# Designing a minibinder against a Xanthomonadales tautomerase

The surface this binder covers is mostly helical: two stretches of helix and a neighboring loop on a tautomerase enzyme from Xanthomonadales. The binder, 82 residues long, lays the face of a beta sheet across them. All structures and effects described here come from a prediction model and may not reflect real binding.

Target sequence: MPFTRVAIPAGTPQMQKASIARAVHAAMVATIAIPEDDFFQLLSEYQPGDFHFDRSFLGHLRSDQMVVVQITLRRGRSDAMKRNLYENITLHLGRAADIRPEDVFIYLVENDFSDWSVGGGRMSMEIQMQAGSNVRAA

Starting binder: DDEEIEIDADELDEDEIIEVAEELIERFPDEPFIYHKAKLKDGSYGEFYIFKNDDAYIVTYYKFNPDDNNISFESRSFRISV

Predicted starting complex, target first:
């Protein structure tokens, strides 16, 4: 159930935007075990004057091409899974979208399973628990 | 190393995606992460993300058209045992 927001520089080509979205999704599939059809990302452009950031905080030399990846997801992933997620997002963005590792800024917002309603005004936890309780005949 | 692969097909089925992924794994056996983009006959691309966890490769595949800005499309994901 993750929901991802990606902030990117204004003027980023549509092909690169699409590559960014797929790269981030593939990293999540690989490292935090989401299904491939769990794909919800909102890309937003920022103008140069609307994003203010330190160019060297913690020793990372950032350019004007910063990409910010915010992922809201359920609690329960380990630090090791999160470490792998950050590494793979950065690798995927580098290979698939030509984004420098030092320009990738990632943070997570964790919530609980009951905090999601992805449609119909229904709590998504209750829908998934009902589907998981259905026994299929062998 | 970064050679573009061309595939004589407009689309790959699941067996074909797995076959290409296995070939990529054999070509890069020590890599924990493999990225590759193959050009399809209709001018679109098949895009492979291959990540090795403890006992399997996780393969994620996308087909996209470079002239189409619609990113909401079906992806395929497979597990290939080591």
């Amino acid at each position: 159930m993750p929901f991802t927001r990606v902030a990117i520089p204004a003027g980023t080509p549509q092909m690169q935007k699409a590559s960014i979205a797929r790269a981030v999704h593939a990293a999540m599939v690989a490292t935090i075990a989401i299904p491939e059809d769990d794909f919800f990302q909102l890309l937003s452009e920022y103008q140069p004057g609307d994003f203010h950031f330190d160019r060297s905080f913690l020793g990372h030399l950032r350019s004007d091409q910063m990409v910010v990846v915010q992922i809201t997801l359920r609690r329960g992933r380990s630090d090791a899974m999160k470490r792998n997620l950050y590494e793979n997002i950065t690798l995927h963005l580098g290979r698939a979208a030509d984004i420098r590792p030092e320009d990738v800024f990632i943070y997570l917002v964790e919530n609980d399973f009951s905090d999601w309603s992805v449609g119909g005004g229904r709590m998504s936890m209750e829908i998934q628990m009902q589907a998981g309780s259905n026994v299929r005949a062998a | 190393d970064d050679e573009e692969i061309e595939i004589d097909a407009d689309e790959l089925d699941e067996d074909e995606i797995i076959e290409v992924a296995e070939e990529l794994i054999e070509r890069f056996p020590d890599e924990p992460f493999i990225y590759h983009k193959a050009k399809l006959k209709d001018g679109s691309y098949g895009e492979f993300y291959i990540f090795k966890n403890d006992d399997a490769y996780i393969v994620t595949y996308y087909k996209f058209n470079p002239d189409d800005n619609n990113i909401s499309f079906e992806s395929r994901s497979f597990r290939i045992s080591v």

Each variant is built on the running best, the most favorable design so far, and compared with it. Edited residues always belong to the binder.

## 1. Phenylalanine 33 to leucine, phenylalanine 73 to tryptophan

Phe33, on strand 2, rests against target Leu91 and His92, while Phe73, in a loop, lies on target Arg22. Against the starting design, the predicted result is better, and both edits carry forward.

Leu33 keeps both partners and adds a backbone hydrogen bond to target Arg95. The larger ring of Trp73 reaches target Phe39 as well as Arg22. Binder Glu31 also gains a salt bridge to Arg95, and binder Phe51 meets target Asn84. The broader interface probably helps, though neither edit can claim the credit alone.

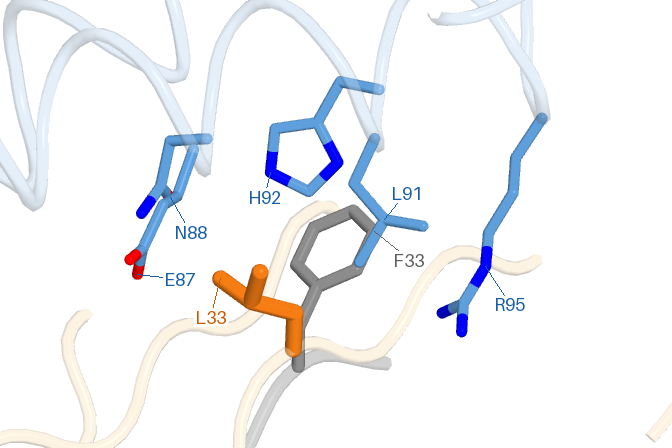
Phenylalanine 33 to leucine near target Leu91, His92 and Arg95, with the old side chain gray, the new one orange and target residues blue. Throughout, dashed lines are the polar contacts of just the one model drawn; a bond that most other predictions lack is treated as absent in the text.

## 2. Leucine 33 to glutamine, serine 75 to arginine

Leu33 contacts target Leu91, His92 and Arg95; Ser75, on strand 5, grazes target Glu36. When modeled, this pair appears to impair binding severely and is dropped.

No reliable bound arrangement emerges. A polar amide may suit the leucine's nonpolar contact poorly, or arginine may be too bulky at 75.

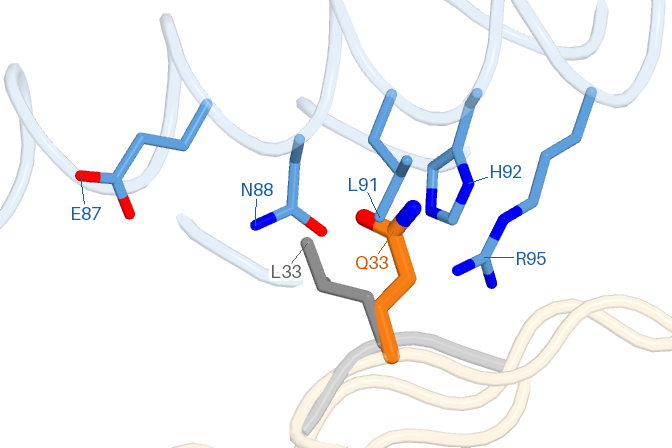
Leucine 33 to glutamine, overlaid on the earlier pose, near target Leu91, His92 and Arg95.

## 3. Serine 75 to alanine

Ser75 makes only slight contact with target Glu36. After this edit, predicted affinity holds about level, and serine stays.

Ala75 sits against Glu36 and binder Trp73 picks up target Ala21, but binder Glu31 loses its salt bridge. The serine hydroxyl seems dispensable.

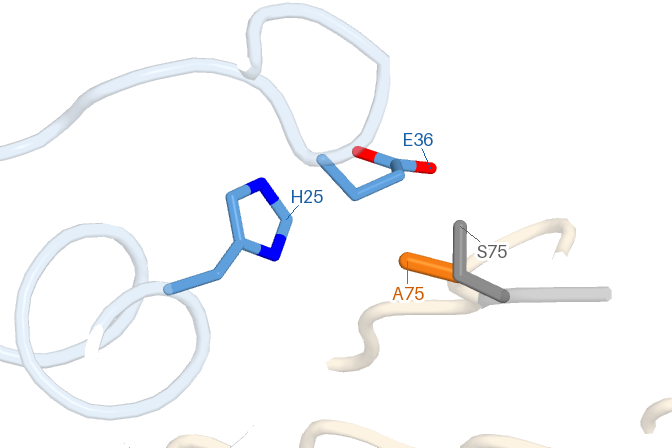
Serine 75 to alanine beside target His25 and Glu36.

## 4. Glutamate 47 to arginine, phenylalanine 51 to methionine, phenylalanine 64 to isoleucine

On strand 3, Glu47 forms a salt bridge with target Arg22, and Phe51 covers target Ala30, Thr31, Asn84 and Asn88. Phe64, on strand 4, also leans on Arg22. Judged against the running best, the variant's predicted hold is far looser, and it is discarded.

The model cannot place this binder with confidence. Facing one arginine with another plausibly turns attraction into repulsion, although the two lost rings may also matter.

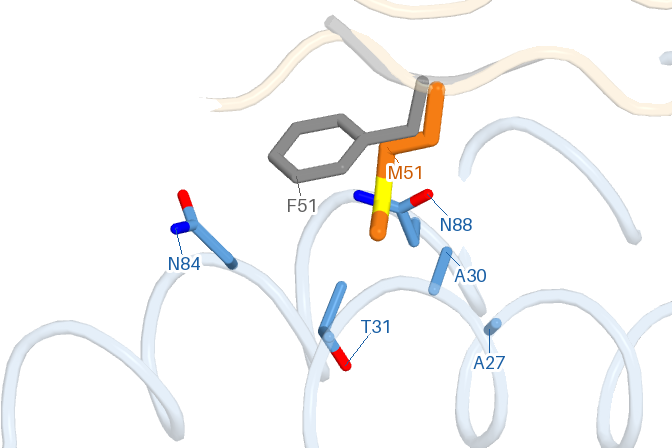
Phenylalanine 51 to methionine, overlaid on the earlier pose, near target Ala30, Thr31, Asn84 and Asn88.

## 5. Leucine 33 to tyrosine, phenylalanine 51 to methionine, serine 77 to glycine

Leu33 lies by target Leu91, His92 and Arg95, Phe51 spans both target helices, and Ser77, on strand 5, touches target Glu36. Should these edits be adopted, the target is expected to be held more weakly, so they are set aside.

Tyr33 touches the same residues, with a hydrogen bond to Leu91's backbone replacing the one to Arg95. Met51 keeps target Ala30 and Thr31 but loses Asn84 and Asn88, and Gly77 hardly reaches Glu36. Thinner packing may explain the decline.

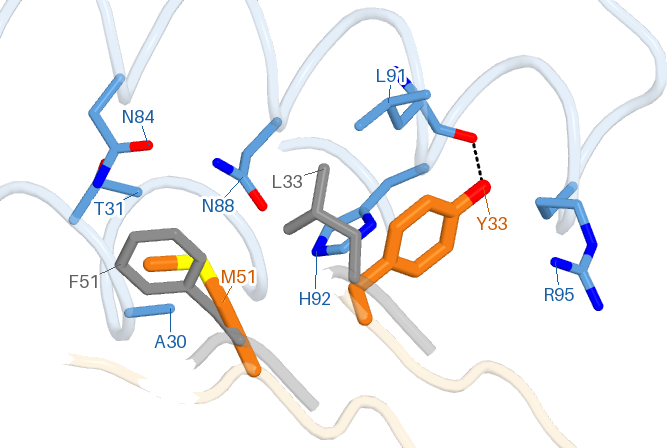
Leucine 33 to tyrosine and phenylalanine 51 to methionine, with target Ala30, Asn88, Leu91 and Arg95.

## 6. Glutamate 47 to tryptophan, phenylalanine 51 to leucine

Glu47 pairs with target Arg22, and Phe51 reaches from target Ala30 across to Asn88. Compared with the running best, the prediction is far worse, and the variant is dropped.

No convincing complex forms. Tryptophan removes the salt bridge and adds bulk, while leucine shrinks a nonpolar side chain; this pair alone cannot separate those effects.

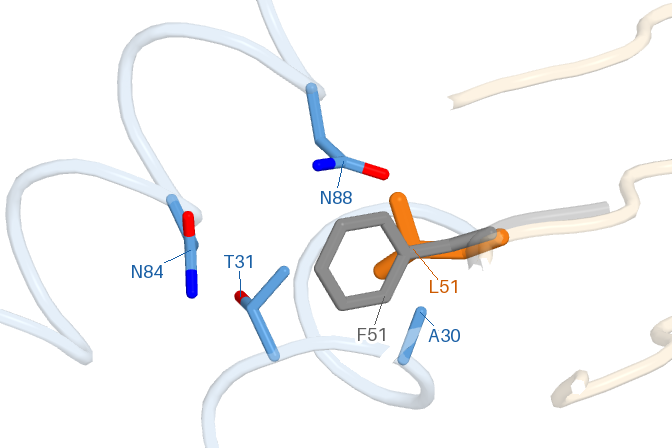
Phenylalanine 51 to leucine, overlaid on the earlier pose, near target Ala30, Thr31, Asn84 and Asn88.

## 7. Leucine 33 to lysine, isoleucine 34 to valine, phenylalanine 51 to methionine

Leu33 sits on target Leu91 and His92, neighboring Ile34 brushes target Arg95, and Phe51 bridges the helices. In the model, these edits greatly impair binding, and none is kept.

The binder's placement becomes uncertain. Variant 5 still docks with Met51, so suspicion falls more on lysine, which brings positive charge to a nonpolar contact near Arg95.

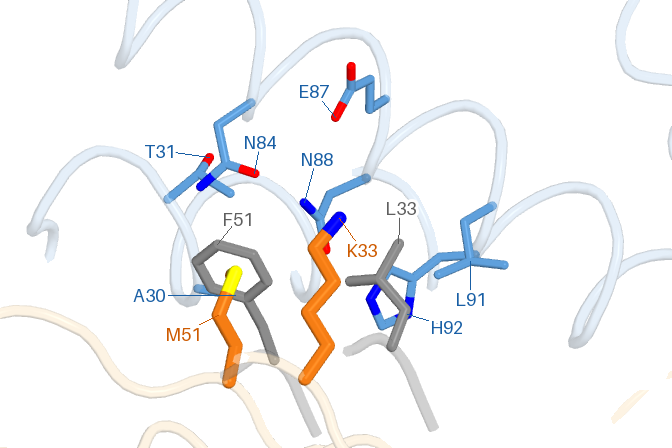
Phenylalanine 51 to methionine and leucine 33 to lysine, with target Ala30, Asn88, Leu91 and His92.

## 8. Tyrosine 49 to lysine, phenylalanine 64 to isoleucine

Tyr49, on strand 3, covers target Ala23, Ala26, His92 and Ala96; Phe64 rests on target Arg22. With these edits, computed affinity falls sharply, so both rings stay.

There is no dependable pose to inspect. Alanines leave a shallow nonpolar surface that a flat ring probably covers better than a charged, flexible chain, though Ile64 may contribute.

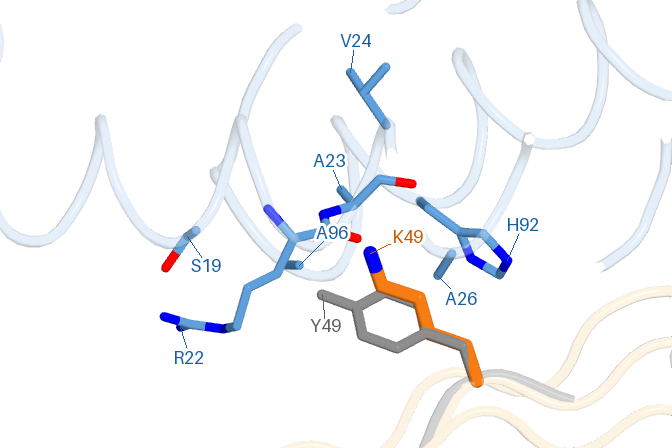
Tyrosine 49 to lysine, overlaid on the earlier pose, near target Ala23, Ala26, His92 and Ala96.

## 9. Threonine 60 to phenylalanine, tyrosine 62 to phenylalanine

Both sit on strand 4 against target Ala26. Tyr62 also lies along target Arg22 and hydrogen-bonds to His25 and the backbone of Arg22 and Ala26. The variant's modeled grip is much looser than that of the running best, which stands.

Docking is no longer reliable. Phe62 lacks the hydroxyl for those hydrogen bonds, and a ring at 60 may crowd the helix.

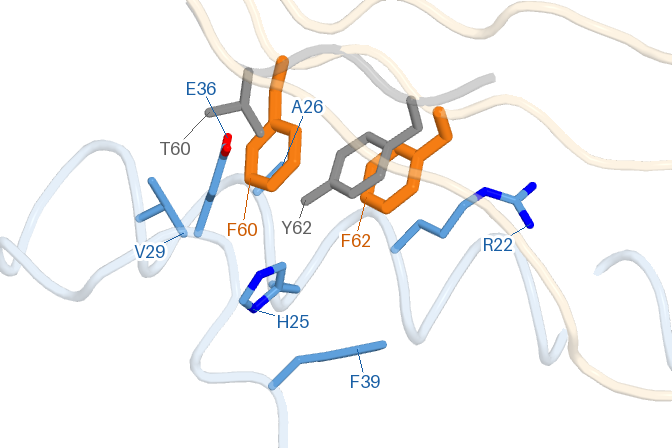
Tyrosine 62 and threonine 60, each to phenylalanine, near target Arg22, His25 and Ala26.

## 10. Leucine 33 to arginine, glutamate 47 to aspartate

Leu33 meets target Leu91, His92 and Arg95, and Glu47 pairs with target Arg22. If adopted, these edits are predicted to hold the target far more weakly, so neither advances.

The model settles on no trustworthy complex. Arginine at 33 may repel Arg95, and aspartate, one carbon shorter than glutamate, may fall short of Arg22.

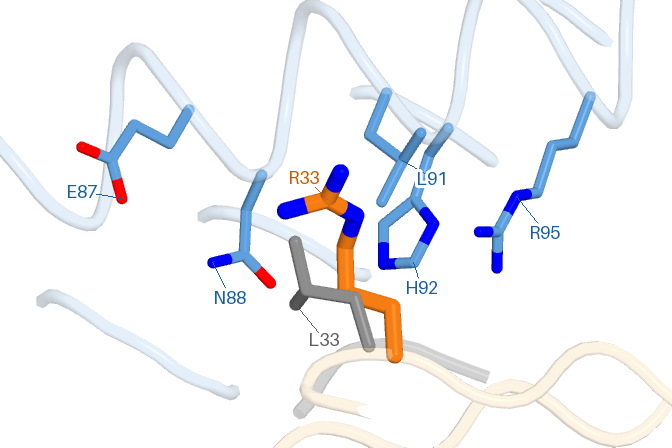
Leucine 33 to arginine, overlaid on the earlier pose, near target Leu91, His92 and Arg95.

## 11. Glutamate 31 to glutamine, tyrosine 49 to glutamate, phenylalanine 64 to lysine

Glu31, in a loop, forms a salt bridge with target Arg95. Tyr49 covers the target's alanine patch, and Phe64 touches target Arg22. The predicted result is far worse than the running best, and the edits are discarded.

Again the pose is uncertain. Each edit has a plausible cost: a lost charge pair, a carboxylate on nonpolar surface, and a lysine beside an arginine.

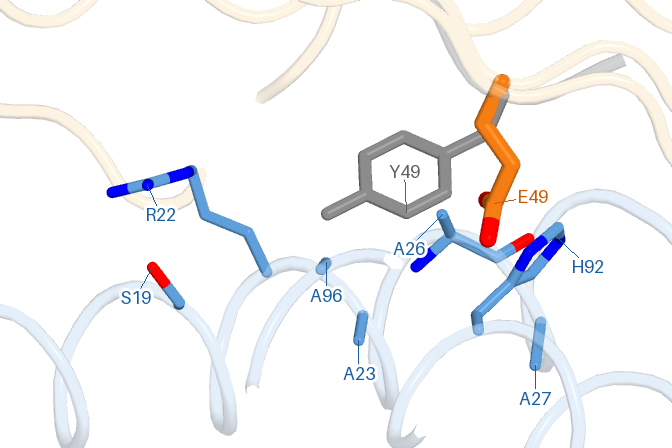
Tyrosine 49 to glutamate, overlaid on the earlier pose, near target Ala23, Ala26, His92 and Ala96.

## 12. Glutamate 31 to asparagine, tyrosine 62 to tryptophan

Glu31 pairs with target Arg95, while Tyr62 hydrogen-bonds to target Arg22, His25 and Ala26. As modeled, the pair appears to impair binding and is not kept.

Asn31 only skims Arg95. Trp62 lies on Arg22 and His25 without the hydrogen bonds, and binder Trp73 gains target Ala21. Packing apparently fails to make up for the lost polar interactions.

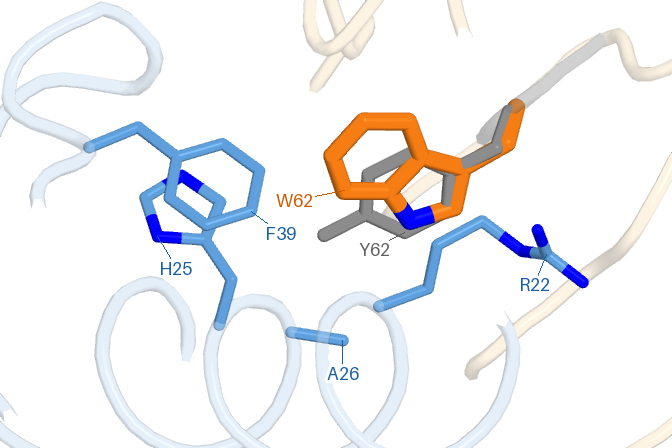
Tyrosine 62 to tryptophan among target Arg22, His25, Ala26 and Phe39.

## 13. Isoleucine 58 to phenylalanine, phenylalanine 64 to aspartate

On strand 4, Ile58 touches target Ala30 and Phe64 touches target Arg22. As a result of these edits, expected affinity drops steeply, and the running best stands.

Phe58 still meets Ala30, Asp64 forms a salt bridge with Arg22, and binder Tyr49 and Trp73 gain contacts. However, target Arg95 loses its bonds to binder Glu31 and Leu33. The extra bulk at 58 or the missing ring at 64 may shift the sheet; a new salt bridge guarantees no net gain.

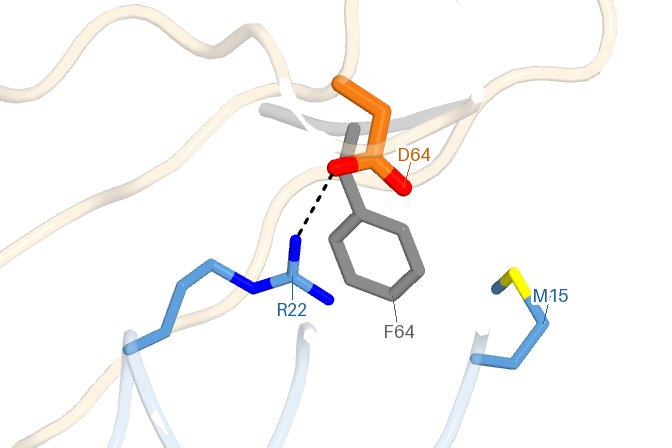
Phenylalanine 64 to aspartate near target Met15 and Arg22.

## 14. Leucine 33 to phenylalanine, tyrosine 35 to aspartate, phenylalanine 64 to leucine

Leu33 contacts target Leu91, His92 and Arg95. Tyr35, further along strand 2, covers target Arg95 and Ala96, and Phe64 meets target Arg22. Beside the running best, this variant has a looser predicted hold and is dropped.

Phe33 keeps its neighbors but lacks the backbone hydrogen bond, Leu64 still touches Arg22, and Asp35 scarcely reaches its partners. Binder Tyr49 and Phe51 lose target Ala96 and Asn84, respectively. Reduced coverage of that helix is a likely cause.

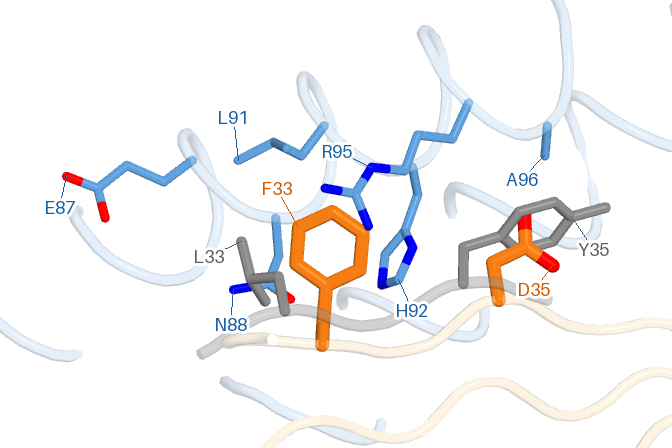
Leucine 33 to phenylalanine and tyrosine 35 to aspartate, near target Leu91, His92, Arg95 and Ala96.

## 15. Serine 77 to alanine

Ser77 rests against target Glu36. Should alanine be adopted, the target is expected to be held about equally tightly, so serine remains.

Ala77 makes the same contact, suggesting that the hydroxyl adds little.

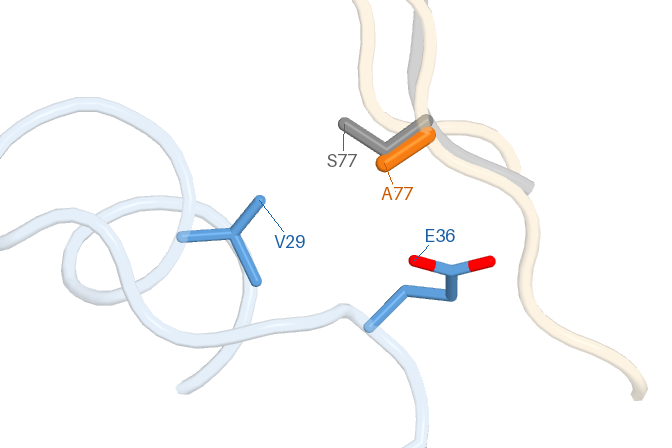
Serine 77 to alanine beside target Val29 and Glu36.

## 16. Aspartate 2 to threonine, asparagine 53 to glutamine, asparagine 70 to glycine

Asp2 and Asn70 lie in loops and Asn53 on strand 3; none touches the target consistently. The prediction is better than the running best, and all three edits carry forward.

Gly70 makes a backbone hydrogen bond to target Arg22, and binder Asn69 now meets target Gln14. Gln53 lightly touches target Ala30 and Asn84, while Thr2 makes no steady contact. Glycine's backbone freedom may let the loop settle closer, but no variant isolates it.

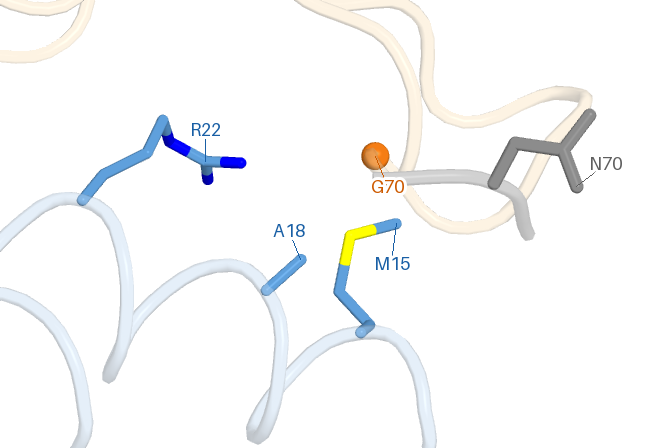
Asparagine 70 to glycine, with the old binder overlaid on the new pose, near target Met15, Ala18 and Arg22.

## 17. Asparagine 69 to glycine

Asn69, in that same loop, rests on target Gln14. The modeled edit leaves binding essentially unaffected and is not carried forward.

Gly69 brushes target Gln14, Met15 and Ala18, and binder Pro66 meets Met15. These contacts may offset the lost side chain.

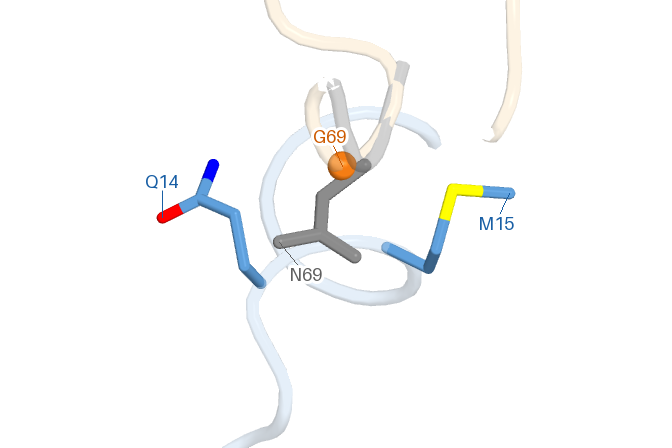
Asparagine 69 to glycine near target Gln14 and Met15.

## 18. Phenylalanine 51 to leucine

Phe51 covers target Ala30, Thr31, Asn84 and Asn88. With this edit, predicted affinity increases, and leucine is kept.

Leu51 retains Ala30 and Asn88, gives up Thr31 and Asn84, and gains target His92. Binder Pro32 now meets target Leu91, and Leu33 packs against Arg95. The smaller, branched side chain may let the sheet seat more snugly. In hindsight, Trp47 is the likelier problem in variant 6.

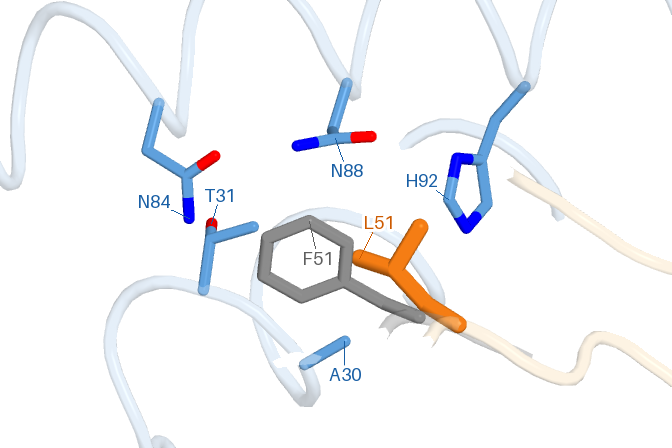
Phenylalanine 51 to leucine among target Ala30, Thr31, Asn84, Asn88 and His92.

## What the target wants

Variant 18 is the overall best, with a confidently modeled interface and a predicted result far better than the start. It carries Thr2, Leu33, Leu51, Gln53, Gly70 and Trp73.

Final binder: DTEEIEIDADELDEDEIIEVAEELIERFPDEPLIYHKAKLKDGSYGEFYILKQDDAYIVTYYKFNPDDNGISWESRSFRISV

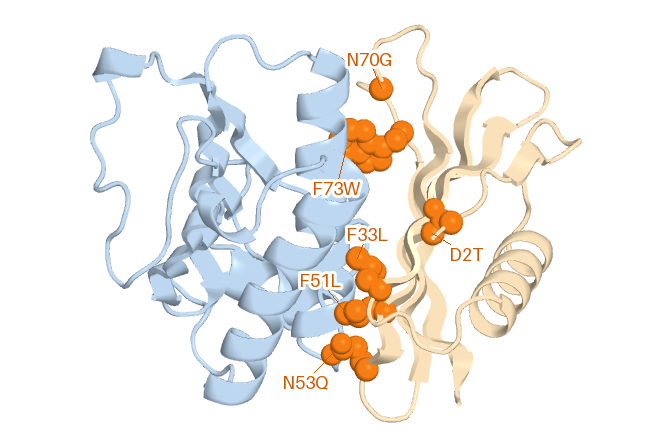
The final complex, with the target pale blue, the binder pale orange and side chains that differ from the start as orange spheres.

The predictions favor nonpolar coverage of both helices: leucine at binder positions 33 and 51, and tyrosine at 35 and 49, over the target's alanines, Leu91, His92 and the stalk of Arg95. Around target Arg22 they favor Glu47 for charge pairing, Tyr62 for hydrogen bonds, the rings of Phe64 and Trp73, and the backbone of Gly70. Binder Glu31 pairs with Arg95, though variant 3 loses that bridge with little net effect. Positions 75 and 77 accept serine or alanine, and 69 accepts glycine.

The predictions disfavor glutamine or positive charge at 33, charge at 35, 49 or 64, replacing Glu47 or Tyr62, and rings at 58 or 60. These warnings all come from combined edits, so each is an inference about the individual position.